Q: The target is the chromosome partitioning protein ParB from Halobacteriovorax sp. JY17, and the binder is a small helical protein.
Target sequence: MTYHQKNDKIREISLFMLSKAMGNKKEHTHSIGLNGKKYTWVVKTIWELSKDLEPFDFKVSNFSGFNEDCWFGDRFKPTINKVLEHYQKIQNANFDFPIILGEDGRIMDGIHRICKAHLEGKKTIKAVQFIKDPGPDSIEDL
Starting binder, the first working design: GEEERAELYLDLLAAAISEVFLVRGPKNAQEAWDDLRETLRGAVRRLLEEGRPDPAREFSYIVENGLDSDDFMRAYEAFIREQ

Structure prediction before any mutation:
């Protein structure tokens, strides 16, 4: 392959991978059920609203959610492929950004990062925490 | 806007894949994937150093959650076969 052919092929691969990745981004939300309602936040909005919060060292052992089902519920079965998808996301997690905690200590963003920290034996991870949760982007009846 | 962000991310991903395919010279597809992740983490940090935290965080999320290792490794193997 010539230099131009190599660059064209690399651009083609890049476009394919990025287009697929960005299509999946629209599904990234955080939701909780409370008092018969489902409250949902768009994660990108959570990032923007958390920018001015002061980072702190959060003890990984203080996270109580390792025994909670945050990924599967009734909508997805924990098939081998679904487990491997989460394993890959854990391996790819980036510690350059703090995890984001709600006012009650739940993880609003960064579940794969805290999993990676746990597996690596890290005692702490950088976190920010809302003093008051931002308003949800949508509310639905359960 | 969204088009400028998508063009930025495409340029960053293409530059990283070019670095892996043409400069690093990985010995196999798994090594190529590891090299890509390392190179992309560097791109995220460079965006942070340039004072661009919003695109850095969005691109980091895409890298962490959106890129498929099987798609990449198959593309690497096909590219090497055509050399």
């Amino acid at each position: 392959m010539t230099y131009h052919q190599k660059n064209d092929k690399i651009r083609e691969i890049s476009l394919f991978m990025l287009s697929k990745a960005m299509g999946n981004k629209k599904e990234h939300t955080h939701s909780i059920g409370l008092n018969g309602k489902k409250y949902t936040w768009v994660v990108k909005t959570i990032w923007e609203l958390s920018k001015d919060l002061e980072p702190f060292d959060f003890k990984v052992s203080n996270f109580s959610g390792f025994n909670e089902d945050c990924w599967f519920g009734d909508r997805f079965k924990p098939t081998i492929n679904k487990v491997l998808e989460h394993y890959q996301k854990i391996q790819n997690a980036n510690f350059d950004f703090p995890i984001i905690l709600g006012e009650d200590g739940r993880i609003m963003d960064g579940i794969h990062r805290i999993c990676k920290a746990h597996l690596e034996g890290k005692k702490t991870i950088k976190a920010v925490q809302f003093i008051k949760d931002p308003g949800p982007d949508s509310i639905e009846d359960l | 806007g969204e088009e400028e962000r998508a063009e930025l991310y495409l340029d960053l991903l293409a530059a990283a894949i070019s670095e892996v395919f043409l400069v690093r010279g990985p010995k196999n597809a798994q090594e190529a994937w590891d090299d890509l992740r390392e190179t992309l983490r560097g791109a995220v940090r460079r965006l942070l150093e340039e004072g661009r935290p919003d695109p850095a965080r969005e691109f980091s999320y895409i890298v962490e959650n959106g890129l498929d290792s099987d798609d990449f490794m198959r593309a690497y193997e096909a590219f090497i076969r055509e050399q």
Every structure and every binding outcome discussed here is computed, and none of it is an experimental finding. Evaluate F72A: better binder, worse binder, or equivalent?

A: Equivalent, by prediction, so the working design stays as it is. F72 is in the binder's helix 4, where its ring rests on the target's M17. The much smaller A72 still touches M17. Around it, the binder's F21 loses its packing on the target's I10 and I13, while F79 gains contact with K9. The likely reading is that M17 has other greasy neighbors, such as the binder's L67, so this ring is not essential.

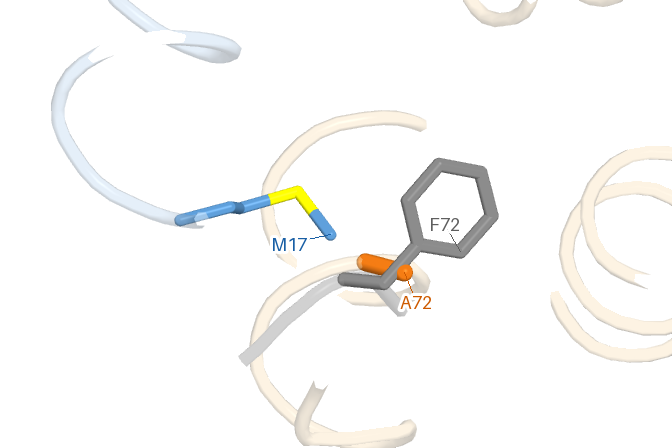
Close-up of F72A, with the old side chain in gray, the new one in orange and the target's M17 in blue. Each close-up shows one of several predicted models, with close polar atoms joined by dashes; the text follows the consensus of the predictions, so the two can differ.

Q: Suppose L13M and D54L were present together. Would this binder become a poorer binder of the target?

A: Yes, a far poorer one is predicted, and neither change is kept. In the working design, L13 in helix 1 packs on the target's S14 and L18, while D54 in helix 3 forms a salt bridge with K51. L54 has no charge to offer that lysine, which is a plausible part of the loss. The model finds no dependable arrangement for this variant, though, so its contacts can't divide the blame between the two changes.

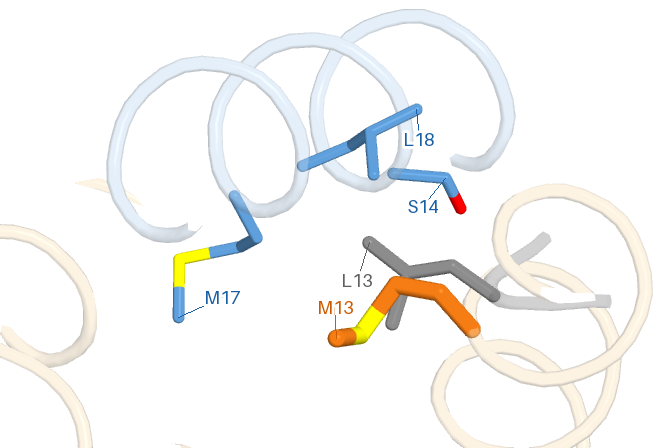
Close-up of L13M, with the target's S14, M17 and L18.

Q: After S18V and E82Q, how well does this binder bind?

A: Probably far less well than before, so both changes are dropped. S18 is a small helix 1 residue against the target's I10, and E82, near the end of helix 4, lies against M1. Valine is bulkier than serine, and glutamine lacks glutamate's charge. Either could matter, but again the modelled complex is too uncertain to read, and the contacts leave the result unexplained.

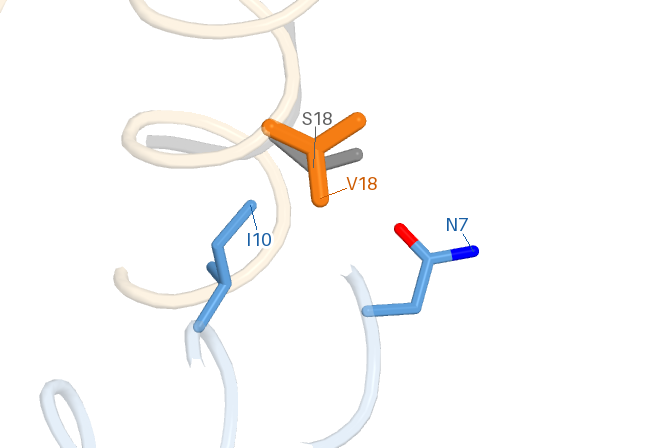
Close-up of S18V, with the target's N7 and I10.

Q: I only have budget for variants that improve binding. Does A14Y plus Y61F qualify?

A: It doesn't; predicted binding is flat, and the working design is unchanged. A14 in helix 1 makes only slight contact with the target's I10 and S14, whereas Y14 packs on I10 and R11. In helix 3, Y61 hydrogen-bonds to H28 and packs on H28 and W47. F61 keeps the packing and loses the hydrogen bond. Since phenylalanine is tyrosine without the hydroxyl, the aromatic face may be what counts at 61, though a gain at 14 could be hiding a small cost.

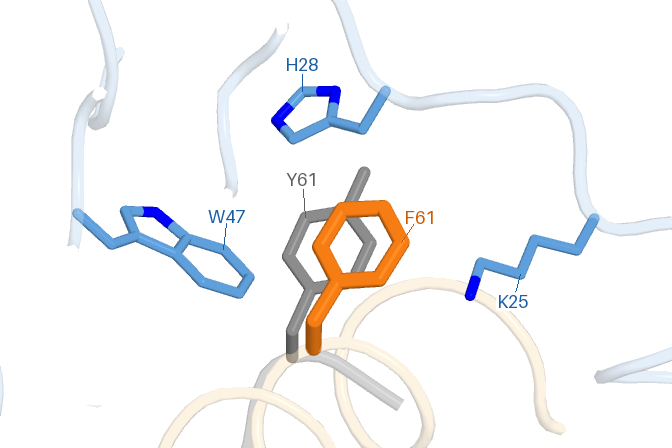
Close-up of Y61F, with the target's K25, H28 and W47.

Q: What happens to binding of the target when the binder carries L13R and S60E?

A: Binding probably deteriorates badly, and the working design stands. L13 sits on the target's S14 and L18, and R13 would bring a positive charge to that greasy contact. S60, in helix 3, hydrogen-bonds to N94 and packs on F97, and E60 is both larger and charged. Each swap looks ill-suited to its surroundings, but the model settles on no reliable pose, so the two effects can't be separated.

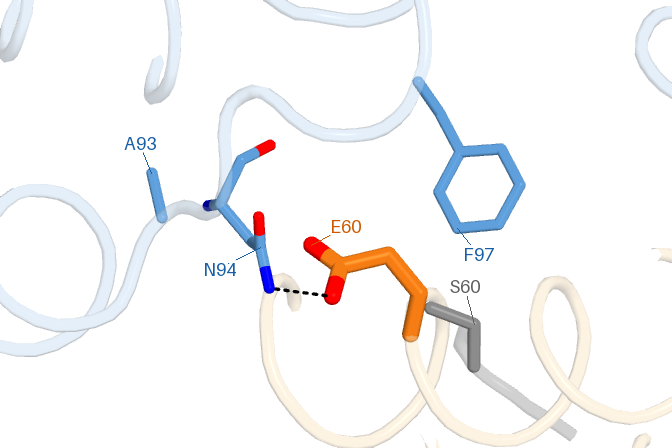
Close-up of S60E, with the target's A93, N94 and F97.

Q: How does L10A change affinity for the target?

A: Probably leaves it unchanged, so L10 stays. This helix 1 leucine packs on the target's R11, S14, L15 and L18. A10 gives up all that side-chain packing, and what remains is a hydrogen bond from the binder's own backbone to S14. A14's backbone makes a similar bond, and I17 adds packing on I13. Those new contacts may offset the lost leucine, which would make position 10 more forgiving than its many contacts suggest.

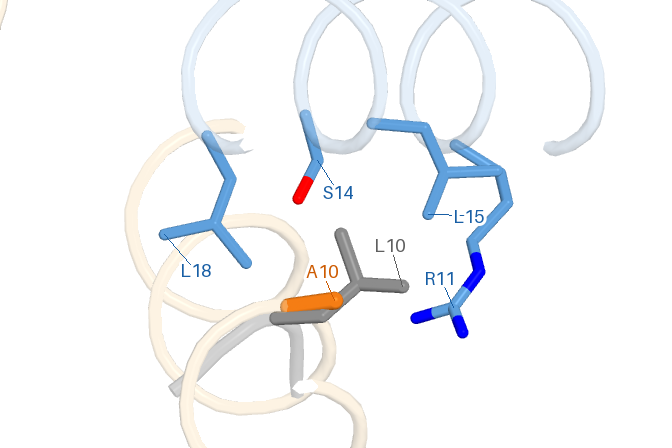
Close-up of L10A, with the target's R11, S14, L15 and L18.

Q: Evaluate Y61S with E64W: better binder, worse binder, or equivalent?

A: Equivalent, as predicted, and neither change is carried forward. Both positions are in helix 3. S61 abandons H28 and W47 and has only a faint contact with the target's K25. E64 packs on N92, A93 and N94 and hydrogen-bonds to N94's backbone, while W64 packs on N92 alone. With so much contact lost, the level result isn't explained by the contacts. One change may be compensating for the other, but the pair can't show it.

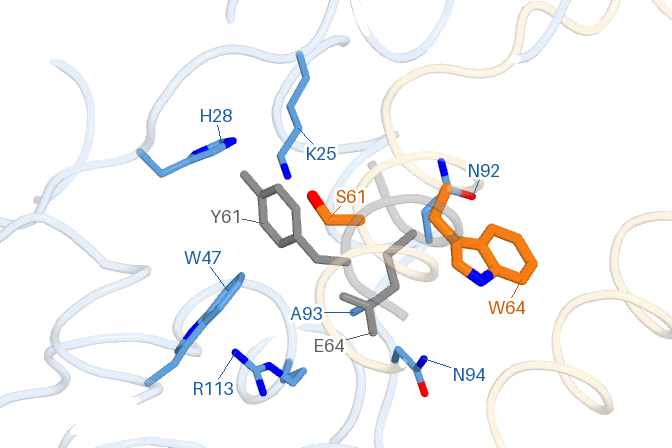
Close-up of Y61S and E64W, with the target's K25, H28, W47, N92, A93, N94 and R113.

Q: Suppose R57L and E58L were present. Would this binder become a poorer binder of the target?

A: Yes, a poorer one is expected, and the working design keeps R57 and E58. In helix 3, R57 packs on the target's W47 and F97, hydrogen-bonds to P98's backbone and forms a salt bridge with D109. L57 retains only the packing. E58 has a salt bridge with K44, and L58 barely reaches that lysine. Leucine can't replace either charge, so losing two ion pairs probably hurts, in proportions this double change can't reveal.

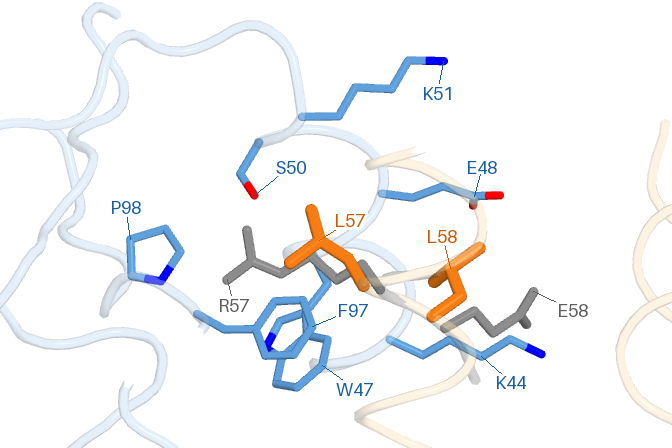
Close-up of R57L and E58L, with the target's K44, W47, E48, S50, K51, F97 and P98.

Q: After G66E and S69K, how well does this binder bind?

A: Probably better than before, so both changes enter the working design. G66, at the end of helix 3, has almost no contact with the target's A21, and E66 packs on it. At the start of helix 4, S69 lies at the edge of Q88, and K69 does little more there. The binder's F79 also gains contact with K9, while R57 loses its bond to P98's backbone. The extra reach of glutamate over glycine is a likely contributor, but the pair was changed together, so the credit stays shared.

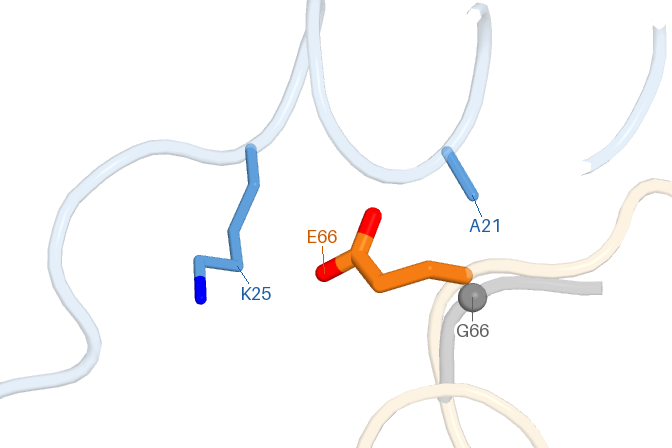
Close-up of G66E, with the target's A21 and K25.

Q: I only have budget for variants that improve binding. Starting from the design with E66 and K69, does L48F plus V63M qualify?

A: It doesn't; predicted binding falls a long way, and both changes are discarded. L48 in helix 2 packs on the target's F97, and V63 in helix 3 sits loosely by N92. Neither F48 nor M63 holds a lasting contact with the target, and R37 loses its bond to Q91's backbone. Both newcomers are greasy, so polarity isn't the problem. Their larger size may disturb the fit, but which one does so is unclear.

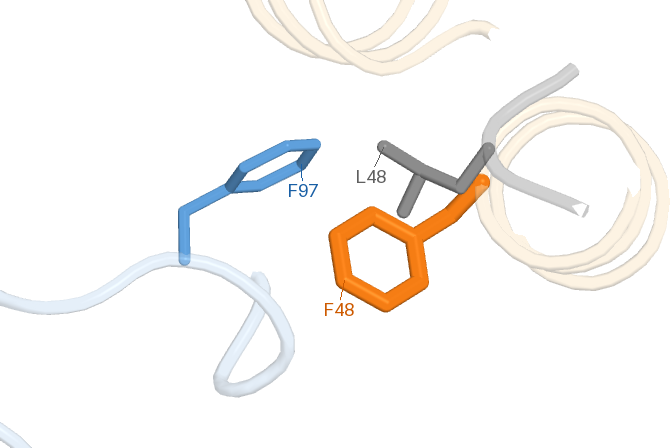
Close-up of L48F, with the target's F97.

Q: What happens to binding of the target when the binder carries A6E and R57Y?

A: Binding probably deteriorates sharply, and the working design is untouched. A6 in helix 1 packs on the target's M22, and E6 still does, now with a charge beside a greasy side chain. Y57 keeps R57's packing on W47 and F97 but loses the salt bridge with D109. That missing charge pair is a reasonable suspect, though A6E may share the blame. Elsewhere, the binder's Y61 no longer packs on W47.

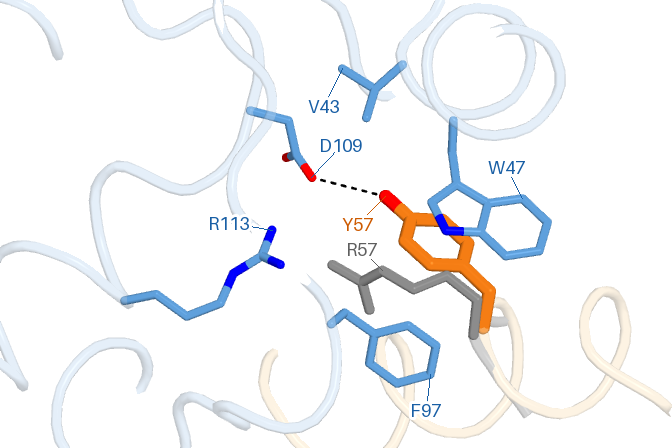
Close-up of R57Y, with the target's V43, W47, F97, D109 and R113.

Q: How does I62Q change affinity for the target?

A: Probably lowers it, so I62 stays. This helix 3 residue has light contacts with the target's L18, A21 and M22, and Q62 touches only the last two. The binder's A6 also loses its packing on M22. E66 gains a salt bridge with K89, yet that doesn't rescue the variant. Because this is a single change, the drop belongs to it, probably because a polar side chain suits these mostly greasy neighbors less well.

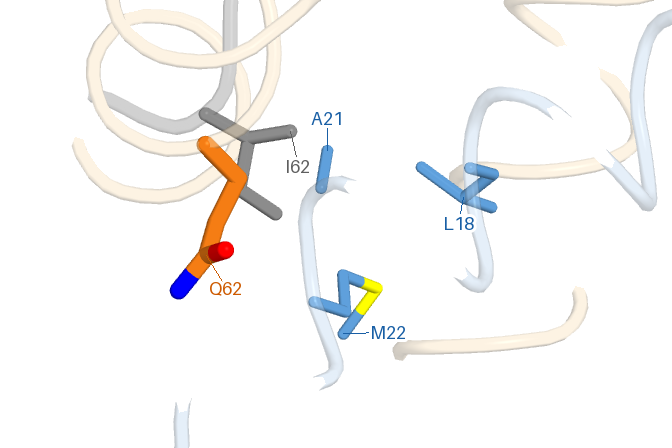
Close-up of I62Q, with the target's L18, A21 and M22.

Q: Evaluate R37M: better binder, worse binder, or equivalent?

A: Better binder, by prediction, and M37 joins E66 and K69 in the working design. R37 in helix 2 hydrogen-bonds to the target's N92 and to Q91's backbone. M37 has neither bond and instead packs on N92, while K69 now packs on Q88. The change is alone, so the gain is its own. On a simple count of contacts it is surprising. Perhaps burying a charge here costs more than its hydrogen bonds return.

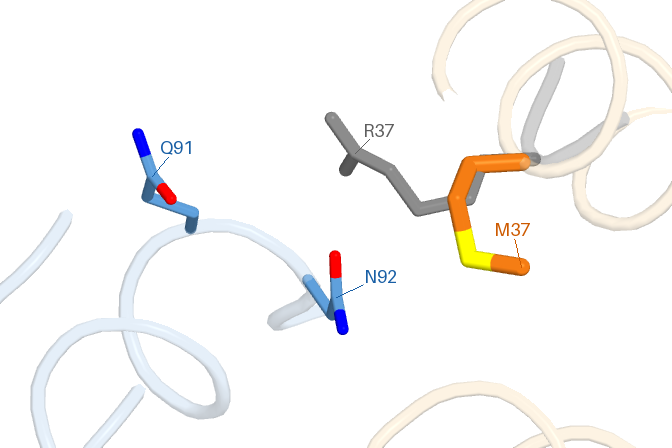
Close-up of R37M, with the target's Q91 and N92.

Q: Suppose E66D were present, with M37 now in place. Would this binder become a poorer binder of the target?

A: Yes, a poorer one is predicted, so E66 remains. In the current model, E66 packs on the target's A21 and hydrogen-bonds to N24. D66 still packs on A21, but its hydrogen bond goes to H28 instead. Both residues are acidic, and aspartate is one carbon shorter, so length rather than charge probably makes the difference. This single change supports glutamate specifically at 66.

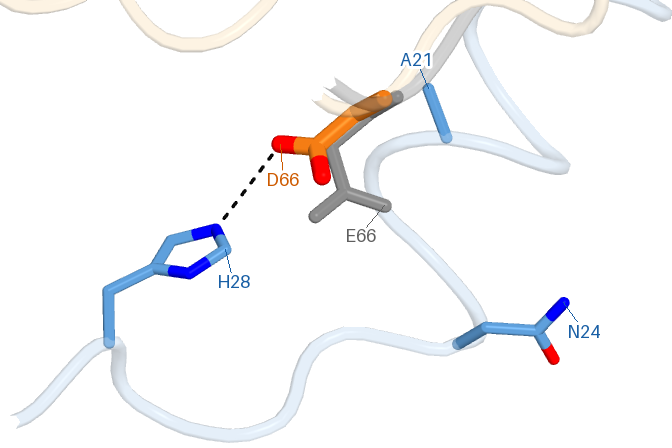
Close-up of E66D, with the target's A21, N24 and H28.

Q: After L13Q and E82M, how well does this binder bind?

A: Probably far less well than before, and neither change is kept. Q13 swaps L13's packing on the target's S14 and L18 for hydrogen bonds to S14, and the binder's Y9 loses L18 and M22 as well. M82 packs on M1 just as E82 does. The likelier culprit is the polar side chain at 13, since new hydrogen bonds don't appear to repay the lost greasy contact, but E82M isn't cleared.

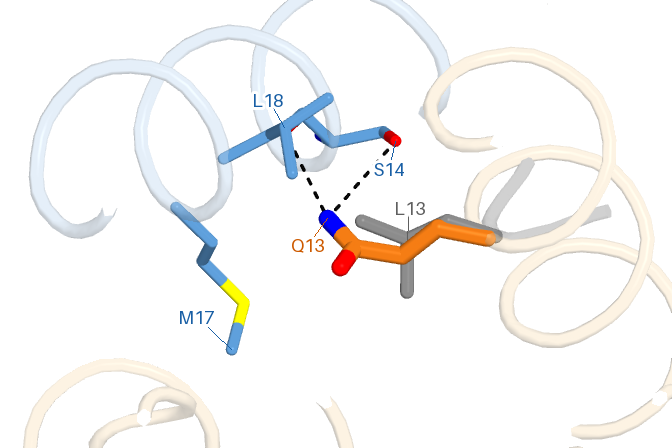
Close-up of L13Q, with the target's S14, M17 and L18.

Q: I only have budget for variants that improve binding. Does L10F plus I62Y qualify?

A: It doesn't; predicted binding goes down, and the working design holds. F10 packs on the target's R11, S14 and L15 but loses L18. Y62 makes more contact than I62, packing on A21, M22 and K25, while the binder's Y9 lets go of M22. Two larger aromatic side chains may be crowding the helix 1 and helix 3 surfaces, though the pair doesn't show which one matters.

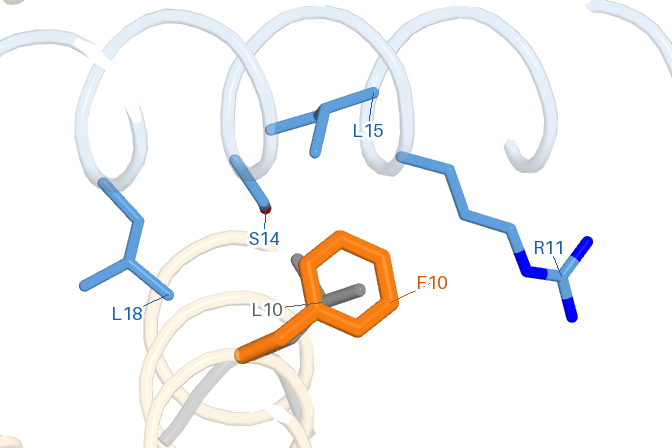
Close-up of L10F, with the target's R11, S14, L15 and L18.

Q: What happens to binding of the target when the binder carries I17F and E64K?

A: Binding probably deteriorates severely, so both are rejected. I17 in helix 1 packs on the target's I10 and S14. F17 shifts to S14 and M17, and nearby S18 loses I10 too. In helix 3, K64 has no stable contact where E64 packs on N92, A93 and N94 and bonds to N94's backbone. Phenylalanine's bulk and lysine's reversed charge are both candidate causes, and they can't be untangled here.

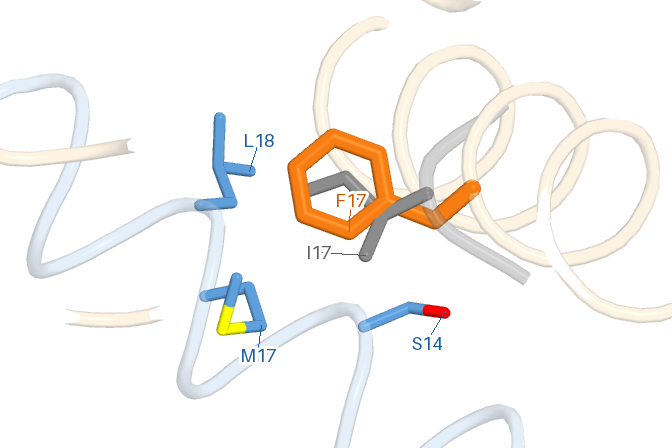
Close-up of I17F, with the old binder laid onto the new pose and the target's S14, M17 and L18.

Q: How does M37Q combined with S60E change affinity for the target?

A: Probably lowers it by a large margin, and M37 and S60 both stay. Q37 still packs on the target's N92, as M37 does. E60 packs on N94 and F97 but lacks S60's hydrogen bond to N94, and E64 loses its packing on N94. A bulkier, charged residue at 60 is a plausible cause, but the polar change at 37 came with it, so the split is unknown.

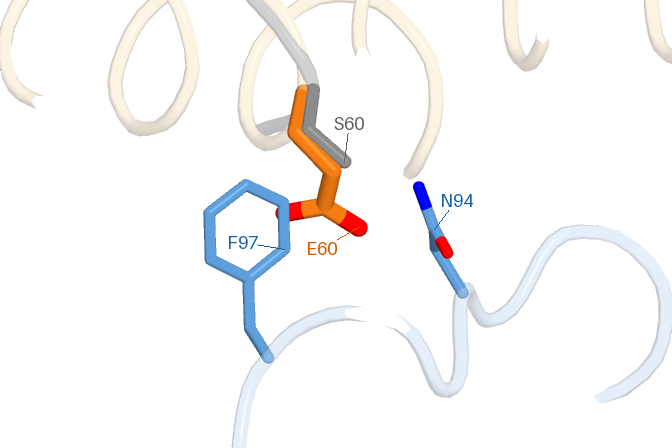
Close-up of S60E, with the target's N94 and F97.

Q: Evaluate I17Q with R57K: better binder, worse binder, or equivalent?

A: Worse binder, and by a wide predicted margin, so neither is adopted. Q17 hydrogen-bonds to the target's S14 but no longer packs on I10, and L10 and S18 lose contacts beside it. K57 keeps its packing on W47 and F97 without R57's salt bridge to D109, even though lysine is also positive. Losing greasy contact at 17 and the ion pair at 57 could each contribute.

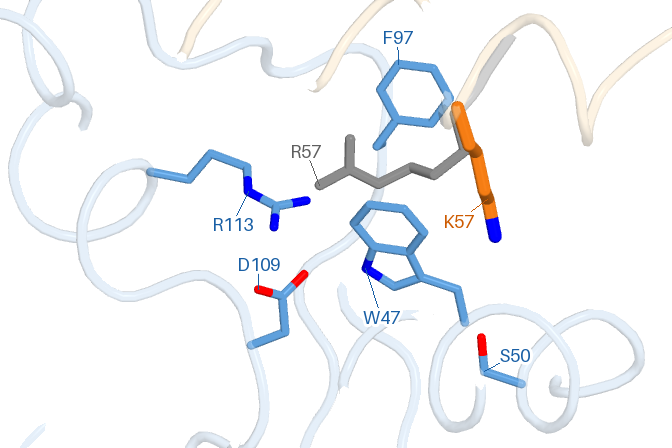
Close-up of R57K, with the target's W47, S50, F97, D109 and R113.

Q: Which design is the overall best, and what does this target want from a binder?

A: The best is the working design carrying R37M, G66E and S69K, predicted to bind far better than the starting one.
Final binder: GEEERAELYLDLLAAAISEVFLVRGPKNAQEAWDDLMETLRGAVRRLLEEGRPDPAREFSYIVENELDKDDFMRAYEAFIREQ

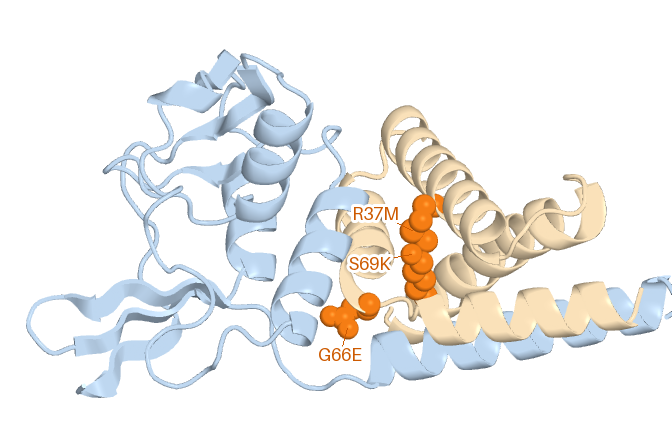
The whole final complex, with the target in pale blue, the binder in pale orange and the side chains that differ from the start as orange spheres.

The predictions favor a greasy helix 1 against the target's I10, S14 and L18. Leucine at 13 and isoleucine at 17 look important: every replacement tried there came out far worse, though always alongside another change. Position 10 is looser, since alanine alone is tolerated. In helix 3, I62 is better than glutamine beside A21 and M22, and the ring at 72 can shrink to alanine.

Charge matters at chosen spots. Arginine at 57 pairs with D109 while packing on W47 and F97, and leucine, tyrosine and lysine all accompanied losses. Acids at 54, 68 and 71 face the target's lysines. At 66, glutamate beats aspartate, while at 37, methionine beats arginine, so a hydrogen bond is not always worth keeping.

Near F97, the predictions favor leucine at 48 and small serine at 60. What to avoid, with less certainty because the changes came in pairs, is glutamate at 60, extra bulk at 48 and polar side chains at 13 or 17.